# Tuning a minibinder against a DUF4180 protein

The target is a DUF4180 domain-containing protein from Hyphomonadaceae, and the binder is a helical miniprotein of 92 residues.

Target sequence: MKIEQISGIRVAFVDTNGPPLKQEADALTLLGDMYGSEADWITIPAERLHPDMLDLSTRQFGLFLQKFMNYHARVAILGDTRAMAASSKPMADFIRESNRGQHVLFMPDRAALSARLAGA

Starting design: HREQEEEIMERMRELFDKYVEDDDHLDLLAFLLQDVLKDNFPNMSDEAIAEIDEILDDFVDEIEHGNLTREEKQELLEDVIFELFDVVYDSQ

Folding the sequences together gives this model.
Amino acid sequence: MKIEQISGIRVAFVDTNGPPLKQEADALTLLGDMYGSEADWITIPAERLHPDMLDLSTRQFGLFLQKFMNYHARVAILGDTRAMAASSKPMADFIRESNRGQHVLFMPDRAALSARLAGA
Amino acid sequence: HREQEEEIMERMRELFDKYVEDDDHLDLLAFLLQDVLKDNFPNMSDEAIAEIDEILDDFVDEIEHGNLTREEKQELLEDVIFELFDVVYDSQ
């Protein structure tokens, strides 16, 4: 996990290499890895998300994201978020609604995230 | 303030309508409801945030397991909205 600044904001970047993220408890592992970094944002590569996380019947995705909100960490999912939206209508709706807020963003890449954070 | 409060309540009702019909989406609903509150009340204490999380967990559990009619689920939402705003205002 690497800490960098985007538009003056400290951001923790989760490595693309690592075990698939598939359940609520995986959020606690990432939060532990960023502890003491003073980062307010964590970026998670979309390719780190296990298919079980994207399968809403497992009920893990909402619980996973909720952990970051409860620990005051804002999340950016970076990657092919259009493919995620195409997976189901509830996922497409969730991505749209989440992007209207300020705590979880679905963005195609770091440049898109940087533009959003600068415009905030 | 009452006009802003009504807008927040209406947003919460819209999210409820989108997700209440399928138990598999109730975790997404709980997340989005909390997201709306934190966007509009960014200075809540950690204690208030934990209490809101507990209220929303209880809400989702009752929607899923309470054998409620759709009308009863709507009534529960209105009670929950009241309770959430009580927590928010007690934390201000």

The binder lays its second helix across the target's helices. From there, F31 reaches a hydrophobic patch made of target L65, M69, F94 and V104, while L28 and L32 also lean on F94. The binder's first helix runs past target E97, and the loop between the two helices meets target S57, R59 and P90.

Every structure and binding change here comes from a computer model, and none has been measured. Each design makes its swaps in the running best, which at first is the starting design.

## 1. L28A and K38A

Both swaps shorten side chains on the binder's second helix. L28 rests against target L56 and F94, and K38 lies along target M69, hydrogen bonding to its backbone.

The model classes this mutant as strongly affinity-enhancing, and it becomes the running best. A28 still reaches L56 and F94, and A38 now touches target H103. Binder H25, F31 and L32 pick up target S57, G62 and S98, respectively. Less bulk may let the helix settle closer, though neither swap can be credited alone.

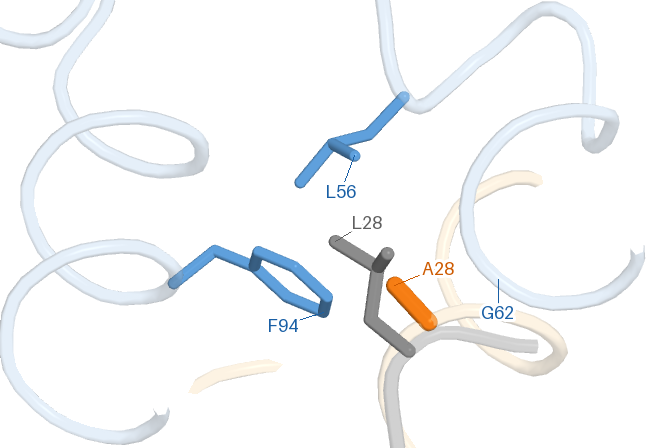
L28A beside target L56, G62 and F94, with the old side chain in gray, the new one in orange and target residues in blue. Only one of the repeated predictions is pictured each time, with dashes for its possible hydrogen bonds; the text counts only contacts that most of the models share.

## 2. K18L

Binder K18, on the first helix, lies against target D93 and E97. It forms a salt bridge with E97 but also sits near the positive R96.

With K18L in place, the target is predicted to be engaged better, so the swap carries forward. Leucine keeps touching D93 and E97. Shedding the repulsion from R96, and the cost of pulling a charge out of water, probably outweighs the lost salt bridge.

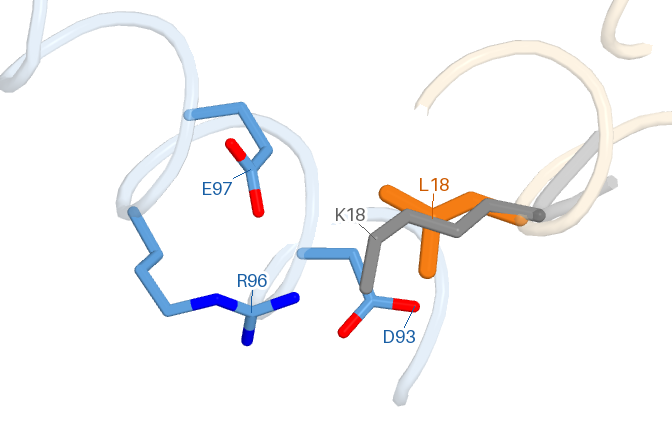
K18L with target D93, R96 and E97.

## 3. E14R

This swap reverses the charge of binder E14, a first-helix residue that only grazes target R100.

Incorporating E14R is expected to leave affinity about where it is, and the running best stands. The arginine finds no lasting partner, while binder Q34 leans a little more on target Q66. Position 14 seems too peripheral for its charge to matter much.

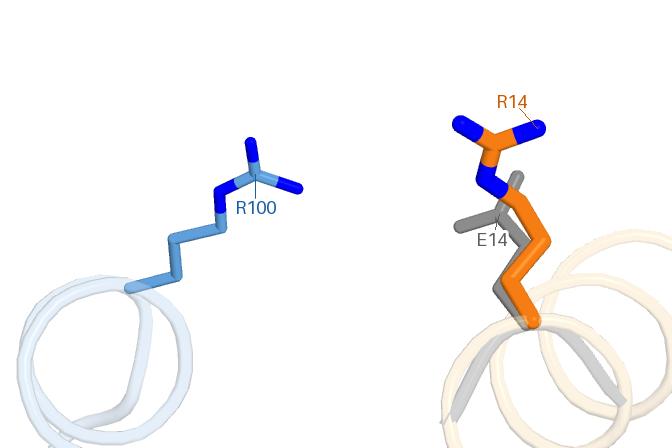
E14R near target R100.

## 4. H25L

Binder H25 sits in the loop before the second helix, touching target L56, S57 and P90.

The predicted verdict on H25L is affinity-neutral, and the swap is set aside. Leucine holds on to L56 and P90 but loses S57. A greasier side chain may suit the first two just enough to offset that loss.

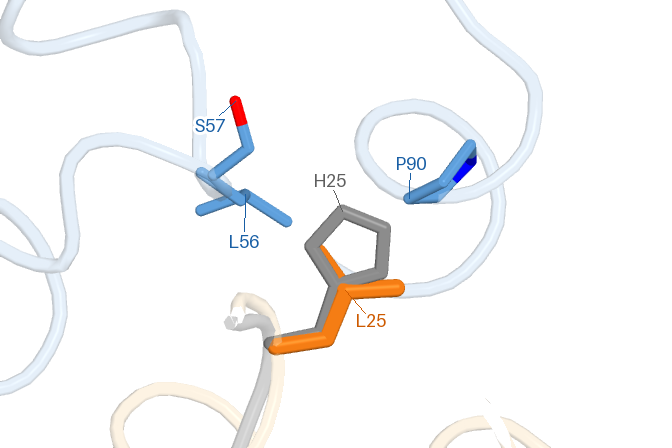
H25L with target L56, S57 and P90.

## 5. L32V

Binder L32 extends from the second helix to target F94, E97 and S98. Valine is a carbon shorter and branches next to the backbone.

With L32V in place, the modelled binding is far worse than that of the running best. The model cannot place this binder reliably, so its contacts are unknown. Plausibly, valine falls short of F94 and is also less comfortable in a helix.

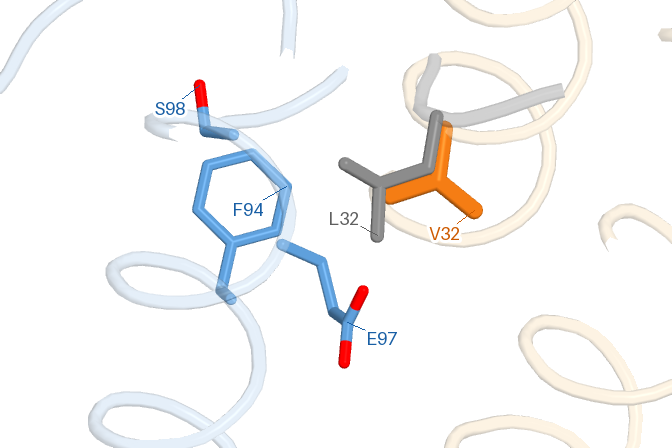
L32V laid onto the earlier design's pose, with target F94, E97 and S98.

## 6. A28I and L32M

Binder A28 touches target L56 and F94, and L32, one turn along, touches F94, E97 and S98.

This pair is predicted to reduce affinity sharply and is dropped. I28 reaches the same partners as alanine, but M32 loses S98. Binder H25 also lets go of target S57, and F31 of G62. These are the very contacts gained in design 1, which suggests that bulk at 28 props the helix away again, although methionine may share the blame.

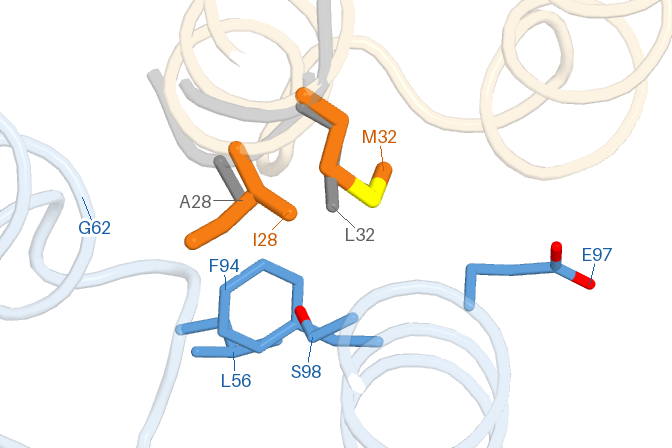
A28I and L32M with target L56, G62, F94, E97 and S98.

## 7. D27L, A30V and Q34P

All three swaps fall on the second helix. Binder D27 forms a salt bridge with target R59 and touches L63, and A30 brushes Q66. Q34 hydrogen bonds to target Q66 and N70 while resting on M69.

The mutant is classed as strongly affinity-reducing in the model, so none of it carries forward. L27 keeps only R59, without the salt bridge, V30 makes no regular contact, and P34 hardly reaches Q66 and M69. Binder F31 gains target L63, but first-helix contacts with E97 and P90 slip. Proline is the natural suspect, since it breaks a helix's backbone hydrogen bonding, but it is not tested alone.

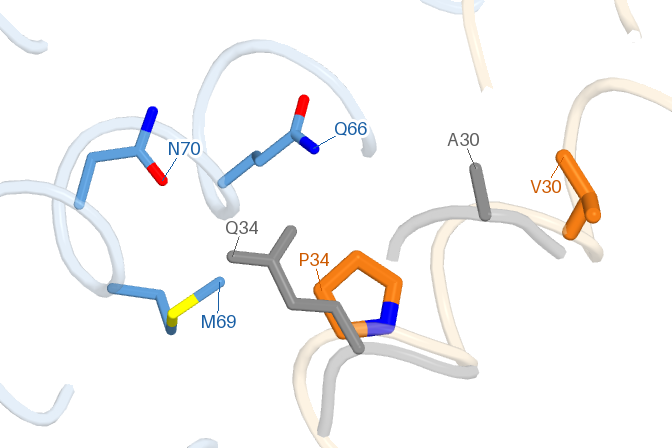
Q34P and A30V with target Q66, M69 and N70.

## 8. D39S

Binder D39, late in the second helix, touches target G101 and Q102 and hydrogen bonds to the Q102 backbone and to H103.

With D39S in place, the target should be engaged about as well as before, according to the model, and D39 stays. Serine loses G101 but preserves the hydrogen bonds. Apparently a short polar group serves here with or without a charge.

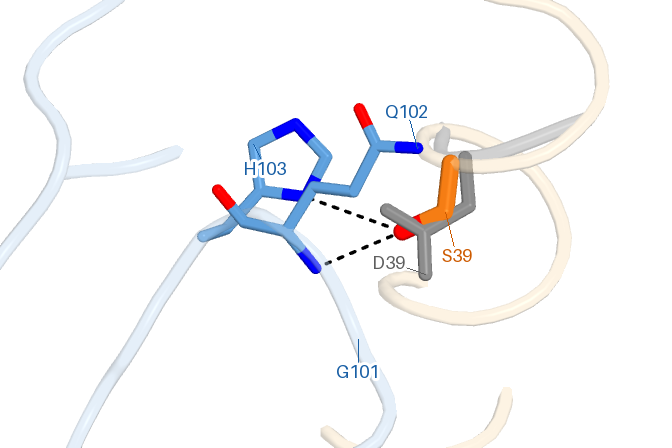
D39S with target G101, Q102 and H103.

## 9. H25Y, D27Q and D53N

Binder H25 touches target L56, S57 and P90, and D27 pairs with R59 and touches L63. D53, on the third helix, hydrogen bonds to target N70.

Incorporating these swaps is predicted to boost affinity, making this the new running best. Y25 keeps histidine's partners, Q27 gives up the salt bridge but adds G62, and N53 bonds to both Q66 and N70. The backbone of binder D23 bonds to R59, while F31 loses G62 and L32 loses S98.

A larger ring may cover its patch better, and neutral amides are easier to bury than carboxylates. The gain can only be assigned to the three together.

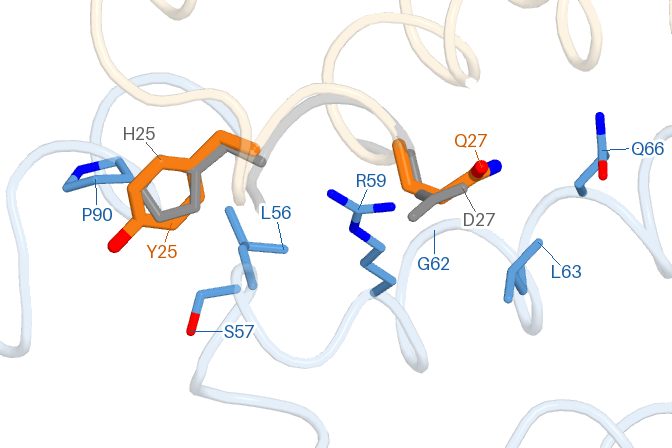
D27Q and H25Y with target L56, S57, R59, G62, L63, Q66 and P90.

## 10. M12F, D46P and F59M

Binder M12, on the first helix, and F59, on the third, have no consistent contact with the target. D46, early in the third helix, hydrogen bonds to target H72.

The computed classification is affinity-neutral, leaving the running best unchanged. None of the new side chains holds on to the target. However, the backbone of binder M44 now bonds to H72, E14 pairs with R100, and A38 touches M69. These may make up for the bond lost at 46, and proline is generally tolerated near the start of a helix.

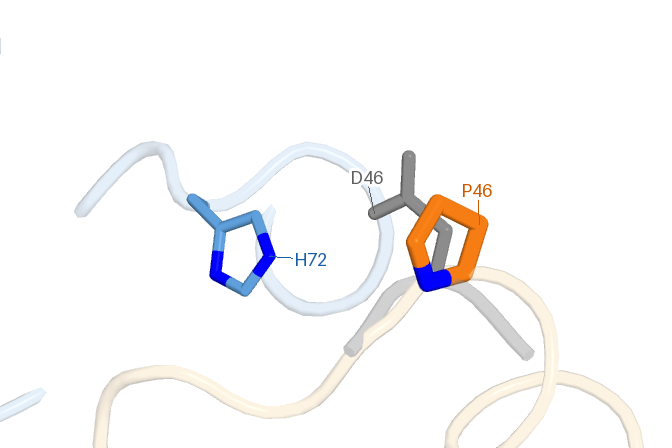
D46P near target H72.

## 11. Y19I, D24F and D39E

Binder Y19, on the first helix, rests on target P90 and hydrogen bonds to the backbone of P90 and F94. D24 touches target S57 from the loop, and D39 bonds to Q102 and H103.

With these in place, predicted engagement falls far below the running best, and the design is discarded. I19 loses hold of the target, and E39 touches Q102 without any of the hydrogen bonds. F24 adds P90, but binder Y25 loses S57 and A28 loses L56. Removing polar anchors at both ends of the interface is a likely cause, though the shares are unknown.

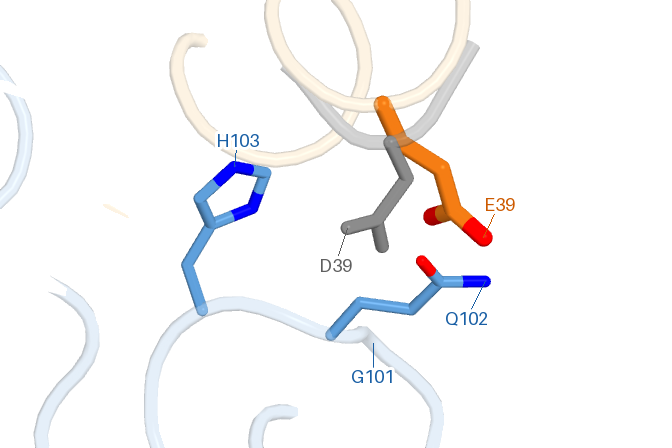
D39E with target G101, Q102 and H103.

## 12. D24S

This swap changes only binder D24, the loop residue against target S57.

D24S is not expected to alter affinity appreciably, and it is not kept. Serine still touches S57. Binder D23 loses its bond to R59, while E14 gains R100 and A38 gains M69. The charge at 24 seems dispensable.

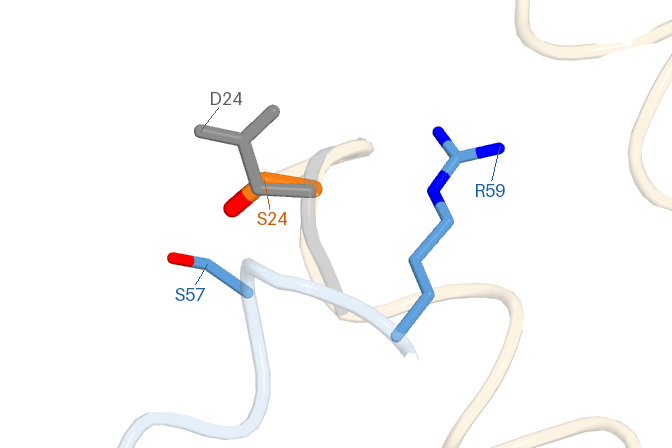
D24S with target S57 and R59.

## 13. Y25D and N53A

Binder Y25 covers target L56, S57 and P90, and N53 hydrogen bonds to Q66 and N70.

The model rates this mutant strongly affinity-reducing, so both swaps are dropped. D25 retains only P90, and A53 just skims Q66. Binder D23 loses R59, though L32 regains S98. Aspartate is probably a poor match for a largely nonpolar patch, and alanine has no side-chain group for hydrogen bonding. Either could drive the loss.

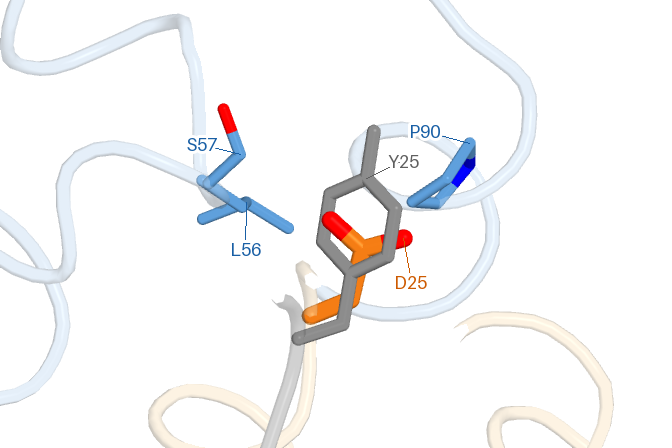
Y25D with target L56, S57 and P90.

## 14. I49V

Binder I49, on the third helix, leans against target N70.

With I49V in place, the target is engaged about equally well in the prediction, and I49 stays. Valine still reaches N70, and binder E14 pairs with R100. Isoleucine's extra carbon appears to add little at this edge.

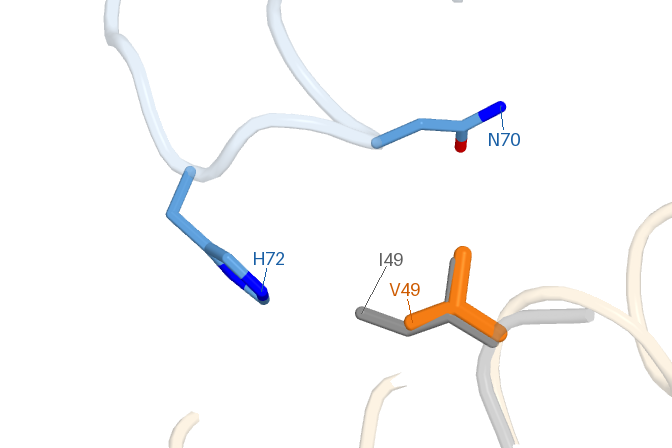
I49V with target N70 and H72.

## 15. E14K, L18Q and Q34F

Binder E14 grazes target R100, and L18 lies against D93 and E97. Q34 bonds to target Q66 and N70 and touches M69.

Incorporating this set is predicted to cut affinity steeply, and it goes no further. K14 has no stable partner, and Q18 only brushes D93. F34 touches Q66 and M69 but cannot supply glutamine's hydrogen bonds, and binder D39 loosens against Q102. Since a positive charge at 14 was tolerated in design 3, positions 18 and 34 are the likelier causes.

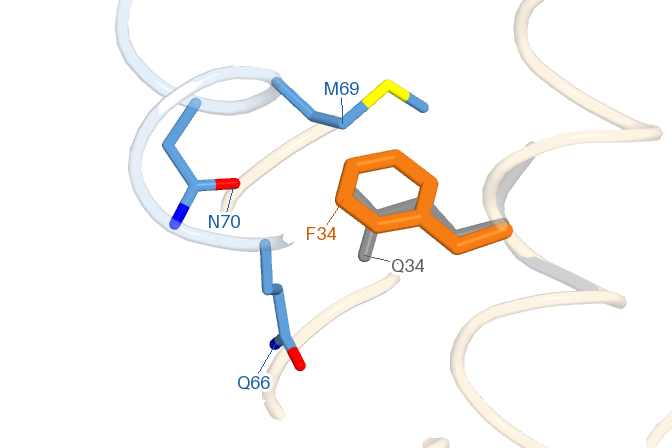
Q34F with target Q66, M69 and N70.

## 16. Y25F, A28V and F31Y

Binder Y25 touches target L56, S57 and P90, and A28 touches L56 and F94. F31 nestles among target L65, Q66, M69, F94 and V104.

This mutant is computed to be affinity-reducing, and the running best holds. V28 and Y31 keep the same partners, while F25 shifts toward P90, D93 and F94. Binder Y19 gains D93, R96 and E97, but L18 loses its contacts and R11 loses its bond to the E97 backbone. Extra bulk at 28 or a hydroxyl in the hydrophobic patch could be disturbing the fit, but the swaps are not separated.

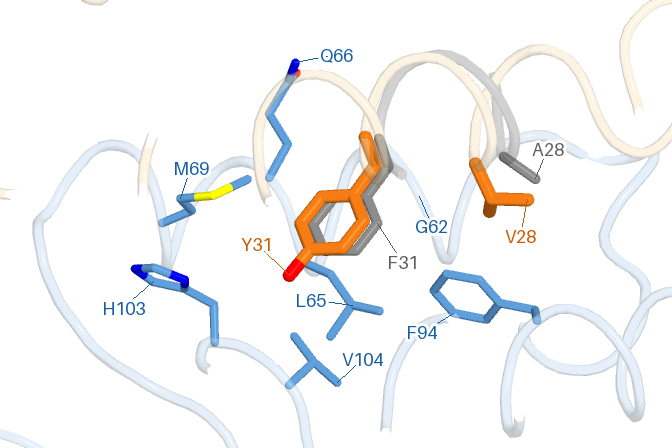
F31Y and A28V with target G62, L65, Q66, M69, F94, H103 and V104.

## The final design

The overall best is design 9, which carries K18L, H25Y, D27Q, L28A, K38A and D53N. It is predicted to bind far better than the starting design, and its interface is modelled with confidence.

Final sequence: HREQEEEIMERMRELFDLYVEDDDYLQALAFLLQDVLADNFPNMSDEAIAEINEILDDFVDEIEHGNLTREEKQELLEDVIFELFDVVYDSQ

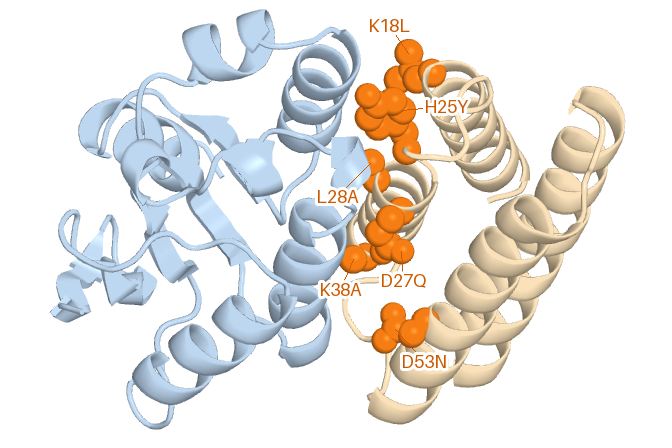
The whole final complex, with the target in pale blue, the binder in pale orange and side chains that differ from the start as orange spheres.

## What this target wants

The predictions favor a close hydrophobic fit along the binder's second helix: phenylalanine at 31 in the patch around target M69 and F94, leucine at 32, and a small alanine at 28. On the first helix, they prefer leucine to lysine at 18, near target R96. Only the preferences at 18 and 32 rest on single swaps.

Around that center, the favored design has tyrosine at 19 bonding to the target backbone, tyrosine at 25 over target L56 and P90, glutamine at 27 and alanine at 38. Amides at 34 and 53 bond to target Q66 and N70, and a short polar residue at 39 serves Q102 and H103. Binder positions 14, 24, 46 and 49 look more forgiving.

The predictions argue against valine at 32 and, less directly, against bulk at 28, a negative charge at 25, proline in the middle of the second helix, and swaps that strip the hydrogen bonds from 19, 34, 39 or 53.